# Nanobody variants against an XRE family transcriptional regulator

The target is an XRE family transcriptional regulator from Gammaproteobacteria.

Target sequence: MEFGDHIRRLRQKRYRVNRRYSIKRVAERIGLDPTDLDRIERNDMPPPEEEVIARLARDLGEDLDVLLALAGEMASDVRQTITRRPILFSELIRGLGDLPDKKLTLLVRKVRNSSV

Starting nanobody, numbered sequentially rather than by an antibody scheme: EVQLVESGGGLVQPGGSLRLSCAASGFTISDYGMSWVRQAPGKGLEWVSYISRSGLAKNYADSVKGRFTISRDNSKNTLYLQMNSLRAEDTASYYCARNNSKTARFDVWGQGTLVTVSS

Here is the predicted structure of the unmutated complex.
């Protein structure tokens, strides 16, 4: 449930079949000190900012929005979209908040399939 | 010109409370993730708490979880740490720090404010 625990589990899962996923190798690929990545995984440092999380997501093959949510954030573009029309999006999100996943998935597909 | 200035430290009895403030100048505090970091006498730096740029995420070290609350007031460009149920092991210099957007480190630090928890 903690951001660090999830990162550690993702990395270790890949490490079991690919030694390129050691702490050192992942940190090097994403431009972090290996000690900092280790501390993040142990909850001895905060989750990093969105750009670093994006590099982690790409390297570990995880969805950026999933990792941002675990860090308690949302992507900057999503946040900007909401804040441009805060009343409409607040009403929309509050109205959607109790819908079952099946209904939310159908709504997402309808929005995605509408070109306008 | 970029500065962080902490205040609110002092002597407090075990079980007491303090509120630390960190005034930022030269940048807008809501554009960055912000942290509190402490250093007990003779010890290394220990991260304490974090608030994300959006303010949606707040994280705490296990040692302070449930007792400390991070917050900020964007209109005053100020970060806060409310410390409750203080213990002797919370004695430290407390620093506010600006998170670096490109790394996991901090790129701006305050001078610190001393908190002493003692009978």
């Amino acid at each position: 449930m903690e951001f660090g625990d999830h990162i550690r589990r993702l990395r270790q899962k890949r490490y079991r079949v690919n030694r390129r996923y050691s702490i050192k190798r992942v940190a090097e690929r994403i431009g972090l000190d290996p000690t900092d990545l280790d501390r993040i995984e142990r909850n001895d440092m905060p989750p990093p900012e969105e750009e670093v999380i994006a590099r982690l997501a790409r390297d570990l093959g995880e969805d950026l929005d999933v990792l941002l949510a675990l860090a308690g954030e949302m992507a900057s573009d999503v946040r900007q979209t909401i804040t441009r029309r805060p009343i409409l999006f607040s009403e929309l999100i509050r109205g959607l908040g109790d819908l079952p996943d099946k209904k939310l998935t159908l709504l997402v597909r309808k929005v995605r399939n509408s070109s306008v | 010109e970029v500065q962080l200035v902490e205040s609110g430290g002092g002597l407090v009895q075990p079980g007491g409370s303090l509120r630390l403030s960190c005034a930022a100048s030269g940048f807008t505090i809501s554009d960055y993730g912000m942290s509190w970091v402490r250093q007990a006498p003779g010890k290394g730096l220990e991260w304490v708490s974090y608030i994300s740029r959006s303010g949606l995420a707040k994280n705490y070290a296990d040692s302070v979880k449930g007792r400390f609350t991070i917050s900020r007031d964007n209109s005053k460009n100020t970060l806060y740490l409310q410390m409750n149920s203080l213990r002797a092991e919370d004695t430290a210099s407390y620093y506010c720090a600006r998170n670096n957007s490109k790394t996991a480190r901090f790129d701006v630090w305050g001078q610190g404010t001393l908190v002493t928890v003692s009978s």

All structures and binding outcomes here are computational predictions, and none comes from an assay.

## CDR3 and CDR2 at the acidic surface

The p.Asn100Lys variant shows greatly reduced predicted binding compared with the starting design. Asn100, in CDR3, only grazes the target's Glu49, and with lysine the complex cannot be modelled reliably. A positive charge near a glutamate might look attractive, and the slight original contact does not explain the loss.

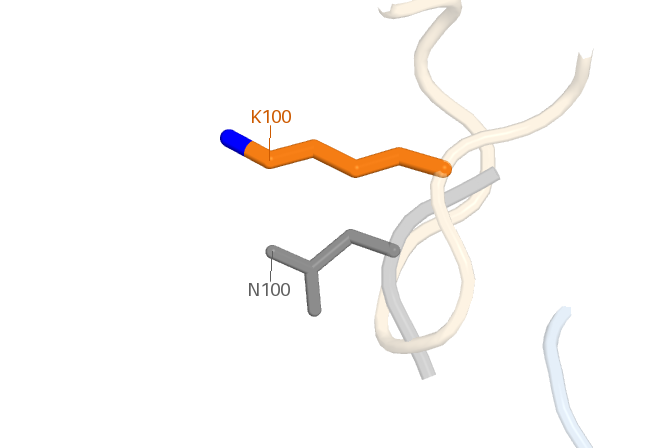
Close-up of p.Asn100Lys, with no target residue near enough to draw; close-ups show the old side chain in gray, the new one in orange and target residues in blue. The close-ups each come from a single predicted structure, whose polar contacts are dashed; a bond that most other predictions lack is treated as absent in the text.

The interface after p.Ser52His/p.Arg105Tyr is predicted to be far less stable. In CDR2, Ser52 hydrogen-bonds to the target's Glu73, while in CDR3, Arg105 forms salt bridges with the target's Asp33 and Asp36. The variant has no dependable binding geometry. Tyrosine cannot replace that charge pairing, but the bulkier histidine could also be responsible.

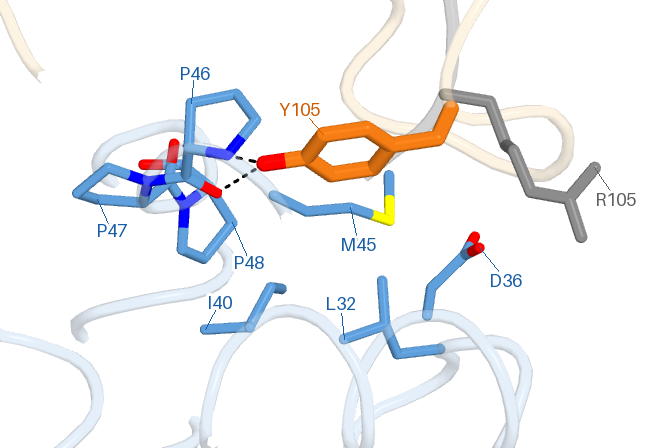
The p.Arg105Tyr site with target residues Leu32, Asp36, Ile40 and Met45 to Pro48.

For p.Tyr50Phe/p.Ala104Gln, predicted affinity falls sharply. The binder's Tyr50 rests against the target's Pro46 and hydrogen-bonds to Glu49, and the binder's Ala104 lies against the target's Asp36. Phenylalanine lacks the bonding hydroxyl, and glutamine needs more room than alanine. Either could explain why no clear complex emerges.

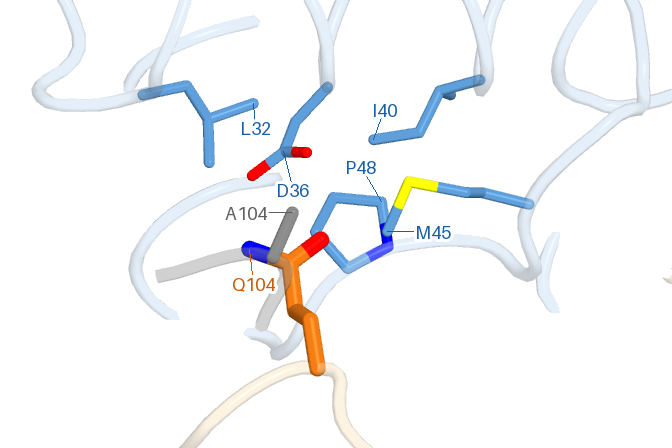
The p.Ala104Gln site with target residues Leu32, Asp36, Ile40, Met45 and Pro48.

## CDR2 and CDR1 along the target's loops

The computed verdict on p.Asn59Met is detrimental. Methionine keeps the contact that this CDR2 asparagine makes with the target's Pro47. Elsewhere, the binder's Ser54 gains a backbone hydrogen bond to the target's Glu73, but framework Trp47 loses contact with the target's Met45. The longer side chain may shift the binder without adding useful packing.

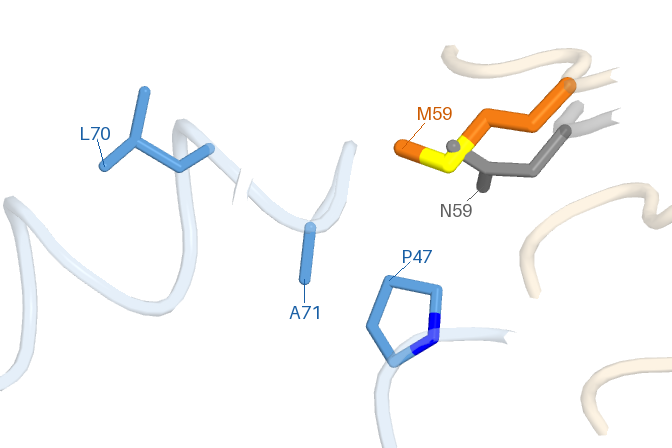
The p.Asn59Met site with target residues Pro47, Leu70 and Ala71.

The p.Ser35Met/p.Leu56Arg variant shows much weaker predicted binding. Ser35 in CDR1 only brushes the target's Pro46, and Leu56 in CDR2 is similarly peripheral to Gly72 and Glu73. With both enlarged, the binder's placement becomes uncertain, and the old contacts do not reveal which mutation is responsible.

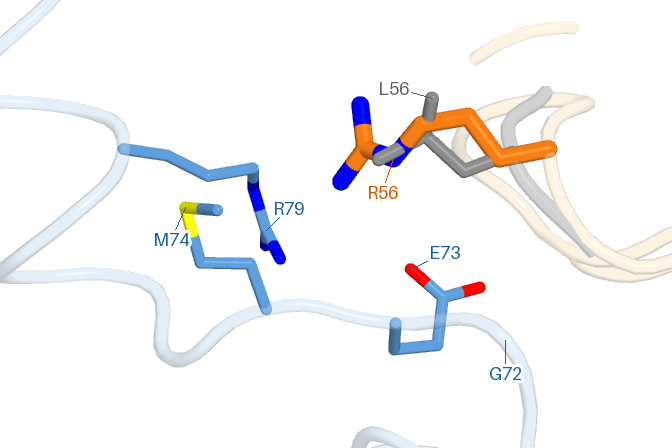
The p.Leu56Arg site with target residues Gly72, Glu73, Met74 and Arg79.

After p.Tyr50Ile, the modelled interface is far less stable. Isoleucine offers neither a flat ring for the target's Pro46 nor a hydroxyl for Glu49, and no convincing complex forms. This single mutation suggests that hydrophobicity alone cannot stand in for the tyrosine.

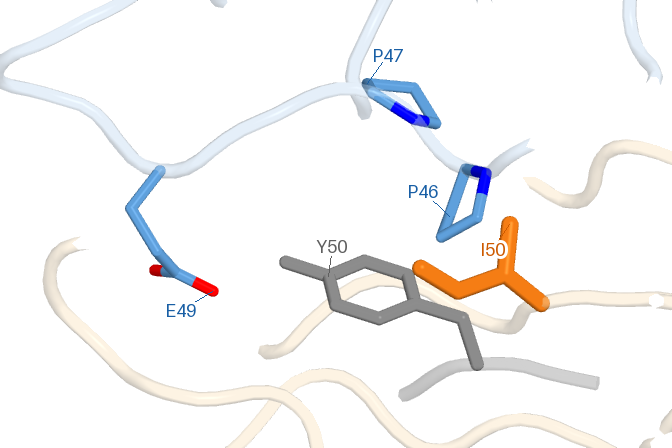
The p.Tyr50Ile site with target residues Pro46, Pro47 and Glu49.

For p.Ser52Met/p.Arg53Lys, predicted affinity rises, making this the best design so far. The binder's Met52 gives up serine's hydrogen bond to the target's Glu73 but lies against Pro47, Glu49 and Glu73. At binder position 53, arginine has a salt bridge to the target's Glu50 but sits near the like-charged Arg79. Lysine instead rests against the target's Glu49, with a backbone hydrogen bond to it. Broader packing and reduced repulsion are both plausible causes, and both mutations are carried forward.

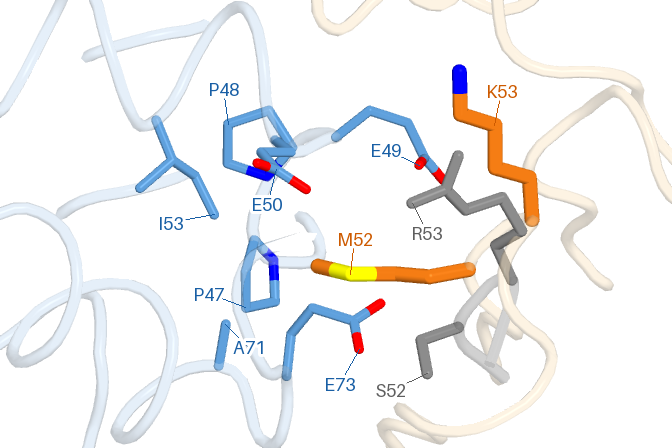
The p.Ser52Met/p.Arg53Lys sites with target residues Pro47 to Glu50, Ile53, Ala71 and Glu73.

## Around the target's Glu49

The prediction for p.Gly33Asp/p.Ser101Tyr is strongly detrimental. In the best design so far, Gly33 of CDR1 just reaches the target's Glu49, and Ser101 of CDR3 sits against it. The variant cannot be placed with confidence. Aspartate could repel the glutamate and tyrosine could crowd it, but their effects are not separated.

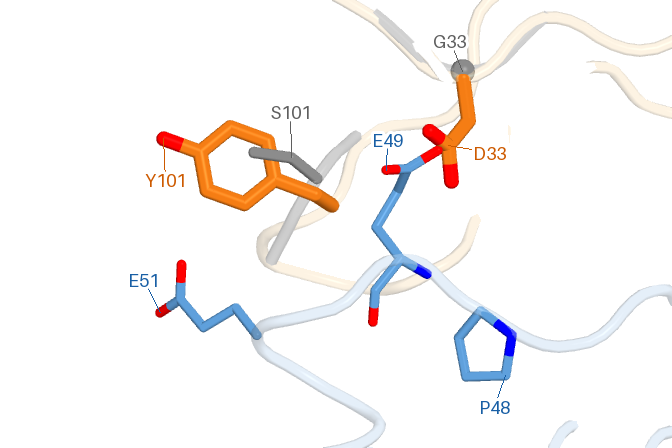
The p.Gly33Asp/p.Ser101Tyr variant laid onto the earlier design's pose, with target residues Pro48, Glu49 and Glu51.

The p.Ser101Arg variant shows greatly reduced binding in the prediction. Serine's contact with the target's Glu49 gives way to an unresolved interface, although arginine carries the complementary charge. Limited room at position 101 would fit both this result and the tyrosine-containing variant.

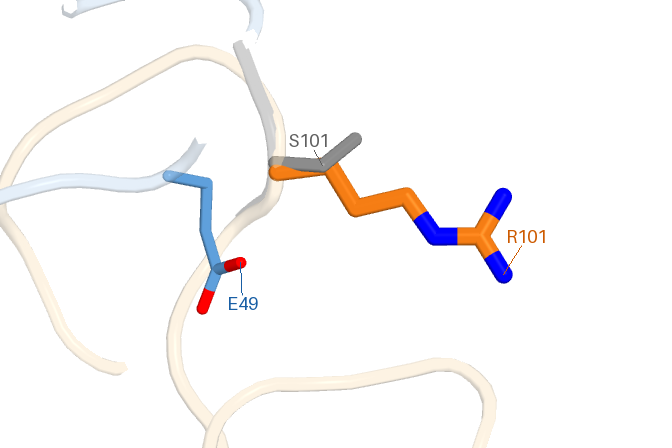
The p.Ser101Arg site with the target's Glu49.

The interface after p.Tyr50Val is expected to be much less stable. Valine still touches the target's Pro46 but cannot hydrogen-bond to Glu49. The binder's Asn99 picks up a hydrogen bond to that glutamate, while its Met52 and Lys53 lose their contacts with it. Tyr50 therefore seems to help hold neighbouring CDR2 residues against Glu49.

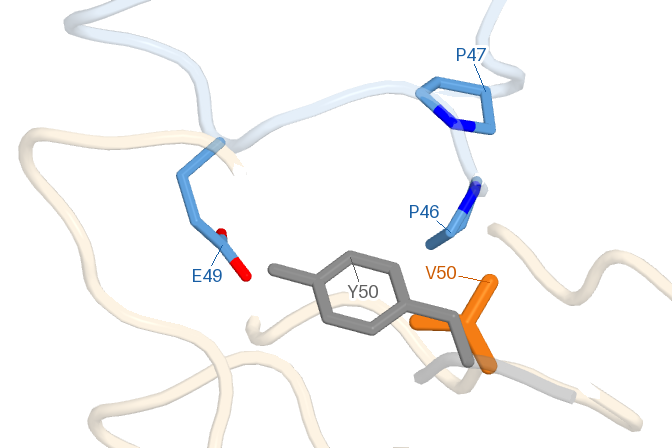
The p.Tyr50Val site with target residues Pro46, Pro47 and Glu49.

## CDR3 from the target's Arg55 to its prolines

For p.Lys102Glu, computed affinity rises, and the mutation joins the best design so far. In the preceding design, the binder's Lys102 has only a backbone hydrogen bond to the target's Arg55, having lost its initial salt bridge to Glu51. Glutamate keeps the hydrogen bond and adds a salt bridge to Arg55, though it lies near the like-charged Glu51. The binder's Lys53 now pairs with Glu51, and its Ser101 touches that residue too. The charge reversal appears to suit Arg55 while another lysine takes care of the acid.

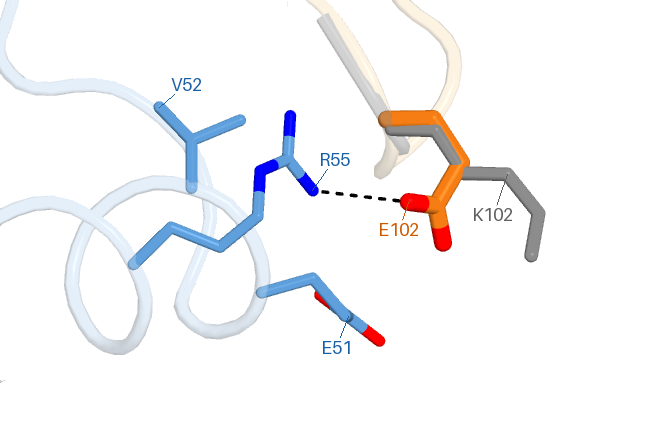
The p.Lys102Glu site with target residues Glu51, Val52 and Arg55.

The modelled effect of p.Thr103Leu is strongly detrimental. The binder's Thr103 lightly touches the target's Leu32 and Val52, which might seem to invite a larger hydrophobic group. Yet leucine yields no reliable complex, and these faint contacts do not explain why.

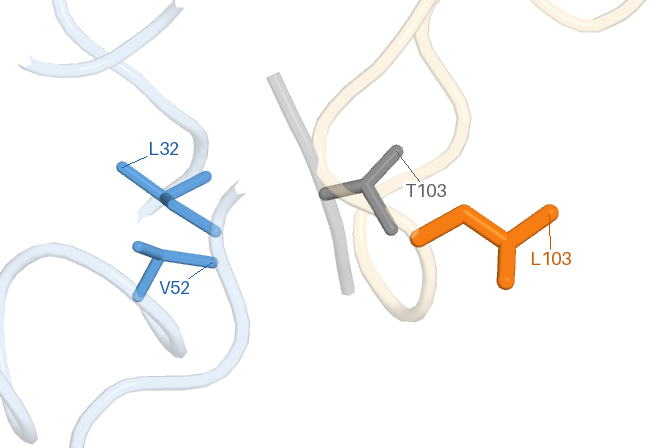
The p.Thr103Leu site with target residues Leu32 and Val52.

The p.Asn99Arg variant shows improved predicted binding and becomes the best design so far. The binder's Asn99 hardly reaches the target's Glu49, whereas arginine hydrogen-bonds to the backbone of Pro46 and Pro47 and lies against Pro48. Proline has no backbone NH, but its carbonyl can accept a bond from arginine's guanidinium group. The binder's Phe106 also gains contact with the target's Met45 and Pro46, and its Glu102 with Glu51. These additions apparently outweigh the packing lost between binder Tyr50 and target Glu49, and between binder Ser101 and target Glu51.

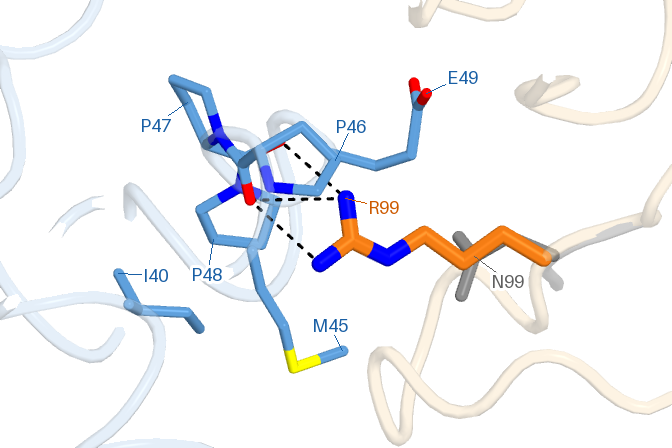
The p.Asn99Arg site with target residues Ile40 and Met45 to Glu49.

After p.Ser54Asn/p.Glu102Asp, the interface is predicted to be far less stable. The binder's Ser54 hydrogen-bonds to the target's Glu73, while asparagine loses that bond and only skims Arg79. The shorter Asp102 keeps both the salt bridge and the backbone bond to the target's Arg55 but no longer rests against Glu51. Either loss may matter, and keeping the salt bridge is not enough to offset the pair.

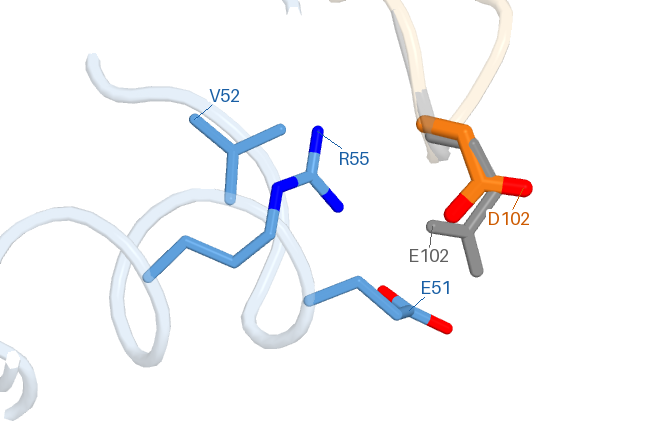
The p.Glu102Asp site with target residues Glu51, Val52 and Arg55.

For p.Glu102Gln, predicted affinity stays about level, so Glu102 is retained. Glutamine preserves the packing against the target's Glu51 and the backbone bond to Arg55, and replaces the salt bridge with a hydrogen bond. Losing the attraction to Arg55 may be balanced by losing the repulsion from Glu51.

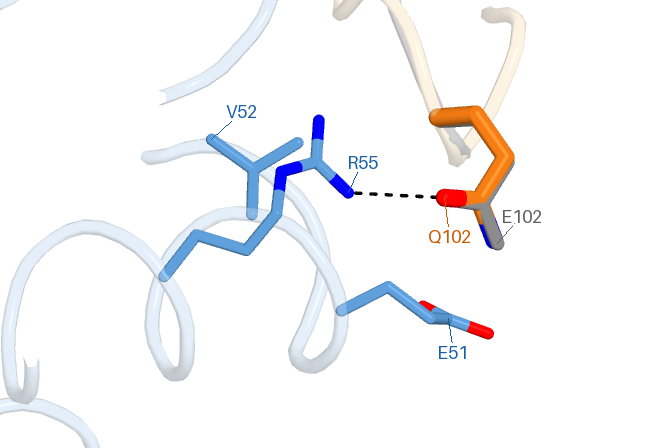
The p.Glu102Gln site with target residues Glu51, Val52 and Arg55.

The computed verdict on p.Arg99Asp is strongly detrimental. Aspartate is short and cannot donate the hydrogen bonds that arginine gives to the backbone of the target's Pro46 and Pro47. It also brings negative charge toward the target's Glu49. The variant finds no trustworthy binding arrangement, consistent with a preference for a long donor here.

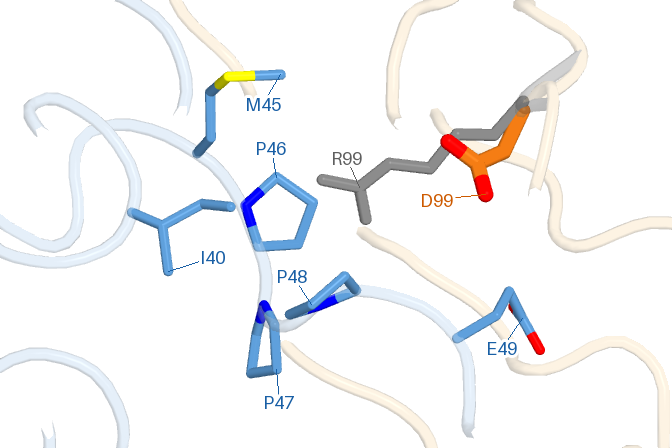
The p.Arg99Asp variant laid onto the earlier design's pose, with target residues Ile40 and Met45 to Glu49.

## CDR2 packing and the neighbouring CDR3 contacts

The p.Tyr50Leu/p.Met52Asn variant shows much weaker modelled binding. Leucine keeps contact with the target's Pro46 but loses the hydrogen bond to Glu49. The binder's Asn52 still touches Glu49 and trades methionine's packing on Glu73 for a hydrogen bond. The binder's Asn59 shifts from the target's Pro47 to Pro46 and loses a bond to the Ala71 backbone, while framework Trp47 comes off the target's Met45. The outcome matches the other Tyr50 replacements, although Asn52 may contribute.

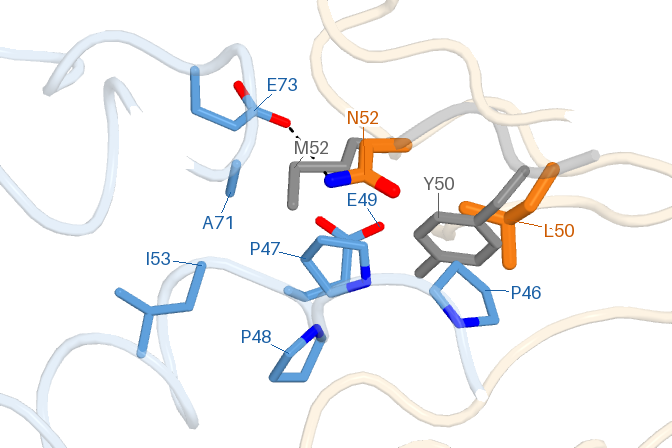
The p.Tyr50Leu/p.Met52Asn sites with target residues Pro46 to Glu49, Ile53, Ala71 and Glu73.

The interface after p.Glu102Tyr is predicted to be about as stable as before, and the mutation is not kept. Tyrosine retains the backbone bond to the target's Arg55 and lies against that arginine, giving up the salt bridge and both the packing and the repulsion at Glu51. Since two neutral residues match glutamate, the earlier gain at position 102 may owe more to removing lysine's positive charge than to forming a salt bridge.

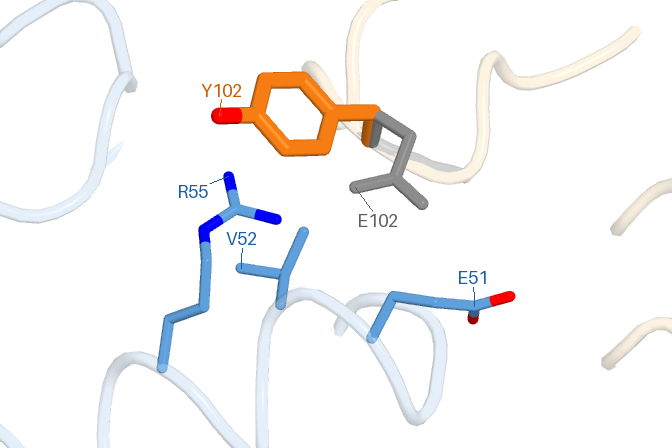
The p.Glu102Tyr site with target residues Glu51, Val52 and Arg55.

For p.Leu56Ile/p.Ser101Val, expected affinity stays roughly level, and neither mutation is carried forward. The binder's Leu56 rests against the target's Arg79, whereas isoleucine only grazes Gly72, Glu73 and Arg79. The binder's Val101 keeps serine's contact with the target's Glu49 and adds one with Glu51. A small loss and gain may cancel, or both may be neutral. Position 101 appears to accept a compact side chain.

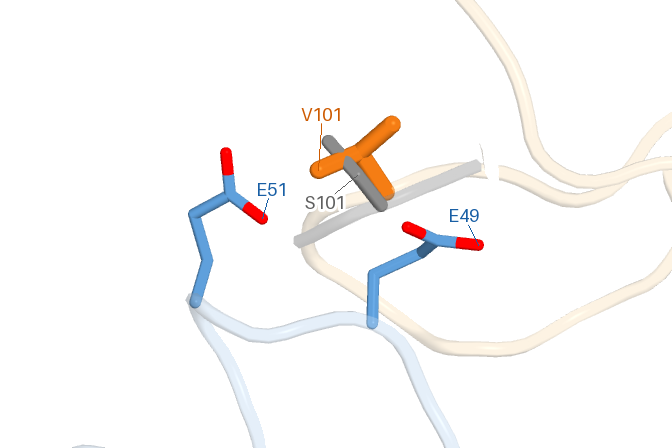
The p.Ser101Val site with target residues Glu49 and Glu51.

## The complex and what this target favors

The best design overall carries p.Ser52Met/p.Arg53Lys/p.Asn99Arg/p.Lys102Glu. It is predicted to bind far better than the starting nanobody, with a confidently modelled interface.

Final sequence: EVQLVESGGGLVQPGGSLRLSCAASGFTISDYGMSWVRQAPGKGLEWVSYIMKSGLAKNYADSVKGRFTISRDNSKNTLYLQMNSLRAEDTASYYCARRNSETARFDVWGQGTLVTVSS

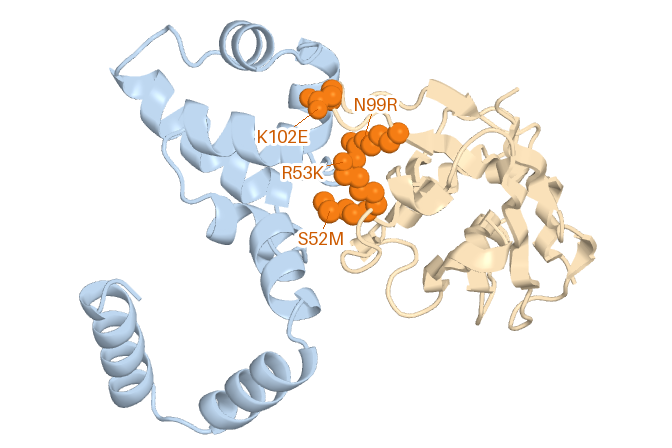
The whole final complex, with the target in pale blue, the binder in pale orange and the side chains that differ from the start as orange spheres.

The predictions favor a binder that grips the target's proline-rich loop from Met45 to Glu49. Binder position 50 prefers tyrosine, with a ring against Pro46 and a hydroxyl for Glu49. Position 99 prefers a long hydrogen-bond donor, arginine, directed at the proline backbone. The binder's Trp47 and Phe106 add aromatic packing on the target's Met45 and Pro46, though neither is varied here.

In CDR2, Met52 and Lys53 are favored as a pair, supplying flexible packing on the target's Glu49 and Glu73 and a positive charge for Glu51. Asn59 is preferred to methionine beside the target's Pro47 and Ala71. In CDR3, position 102 holds the target's Arg55 through a backbone bond and does about equally well with glutamate, glutamine or tyrosine. The binder's Ser54, bonded to the target's Glu73, and its Arg105, paired with Asp33 and Asp36, are sensible to keep, although each is changed only alongside another mutation.

The predictions disfavor aliphatic replacements for Tyr50, aspartate at binder position 99, bulky residues at 101 and leucine at 103. They also disfavor adding positive charge simply because the target's surface is acidic: Lys100 and Arg101 both fare poorly, while the favored Arg99 bonds to the target's backbone.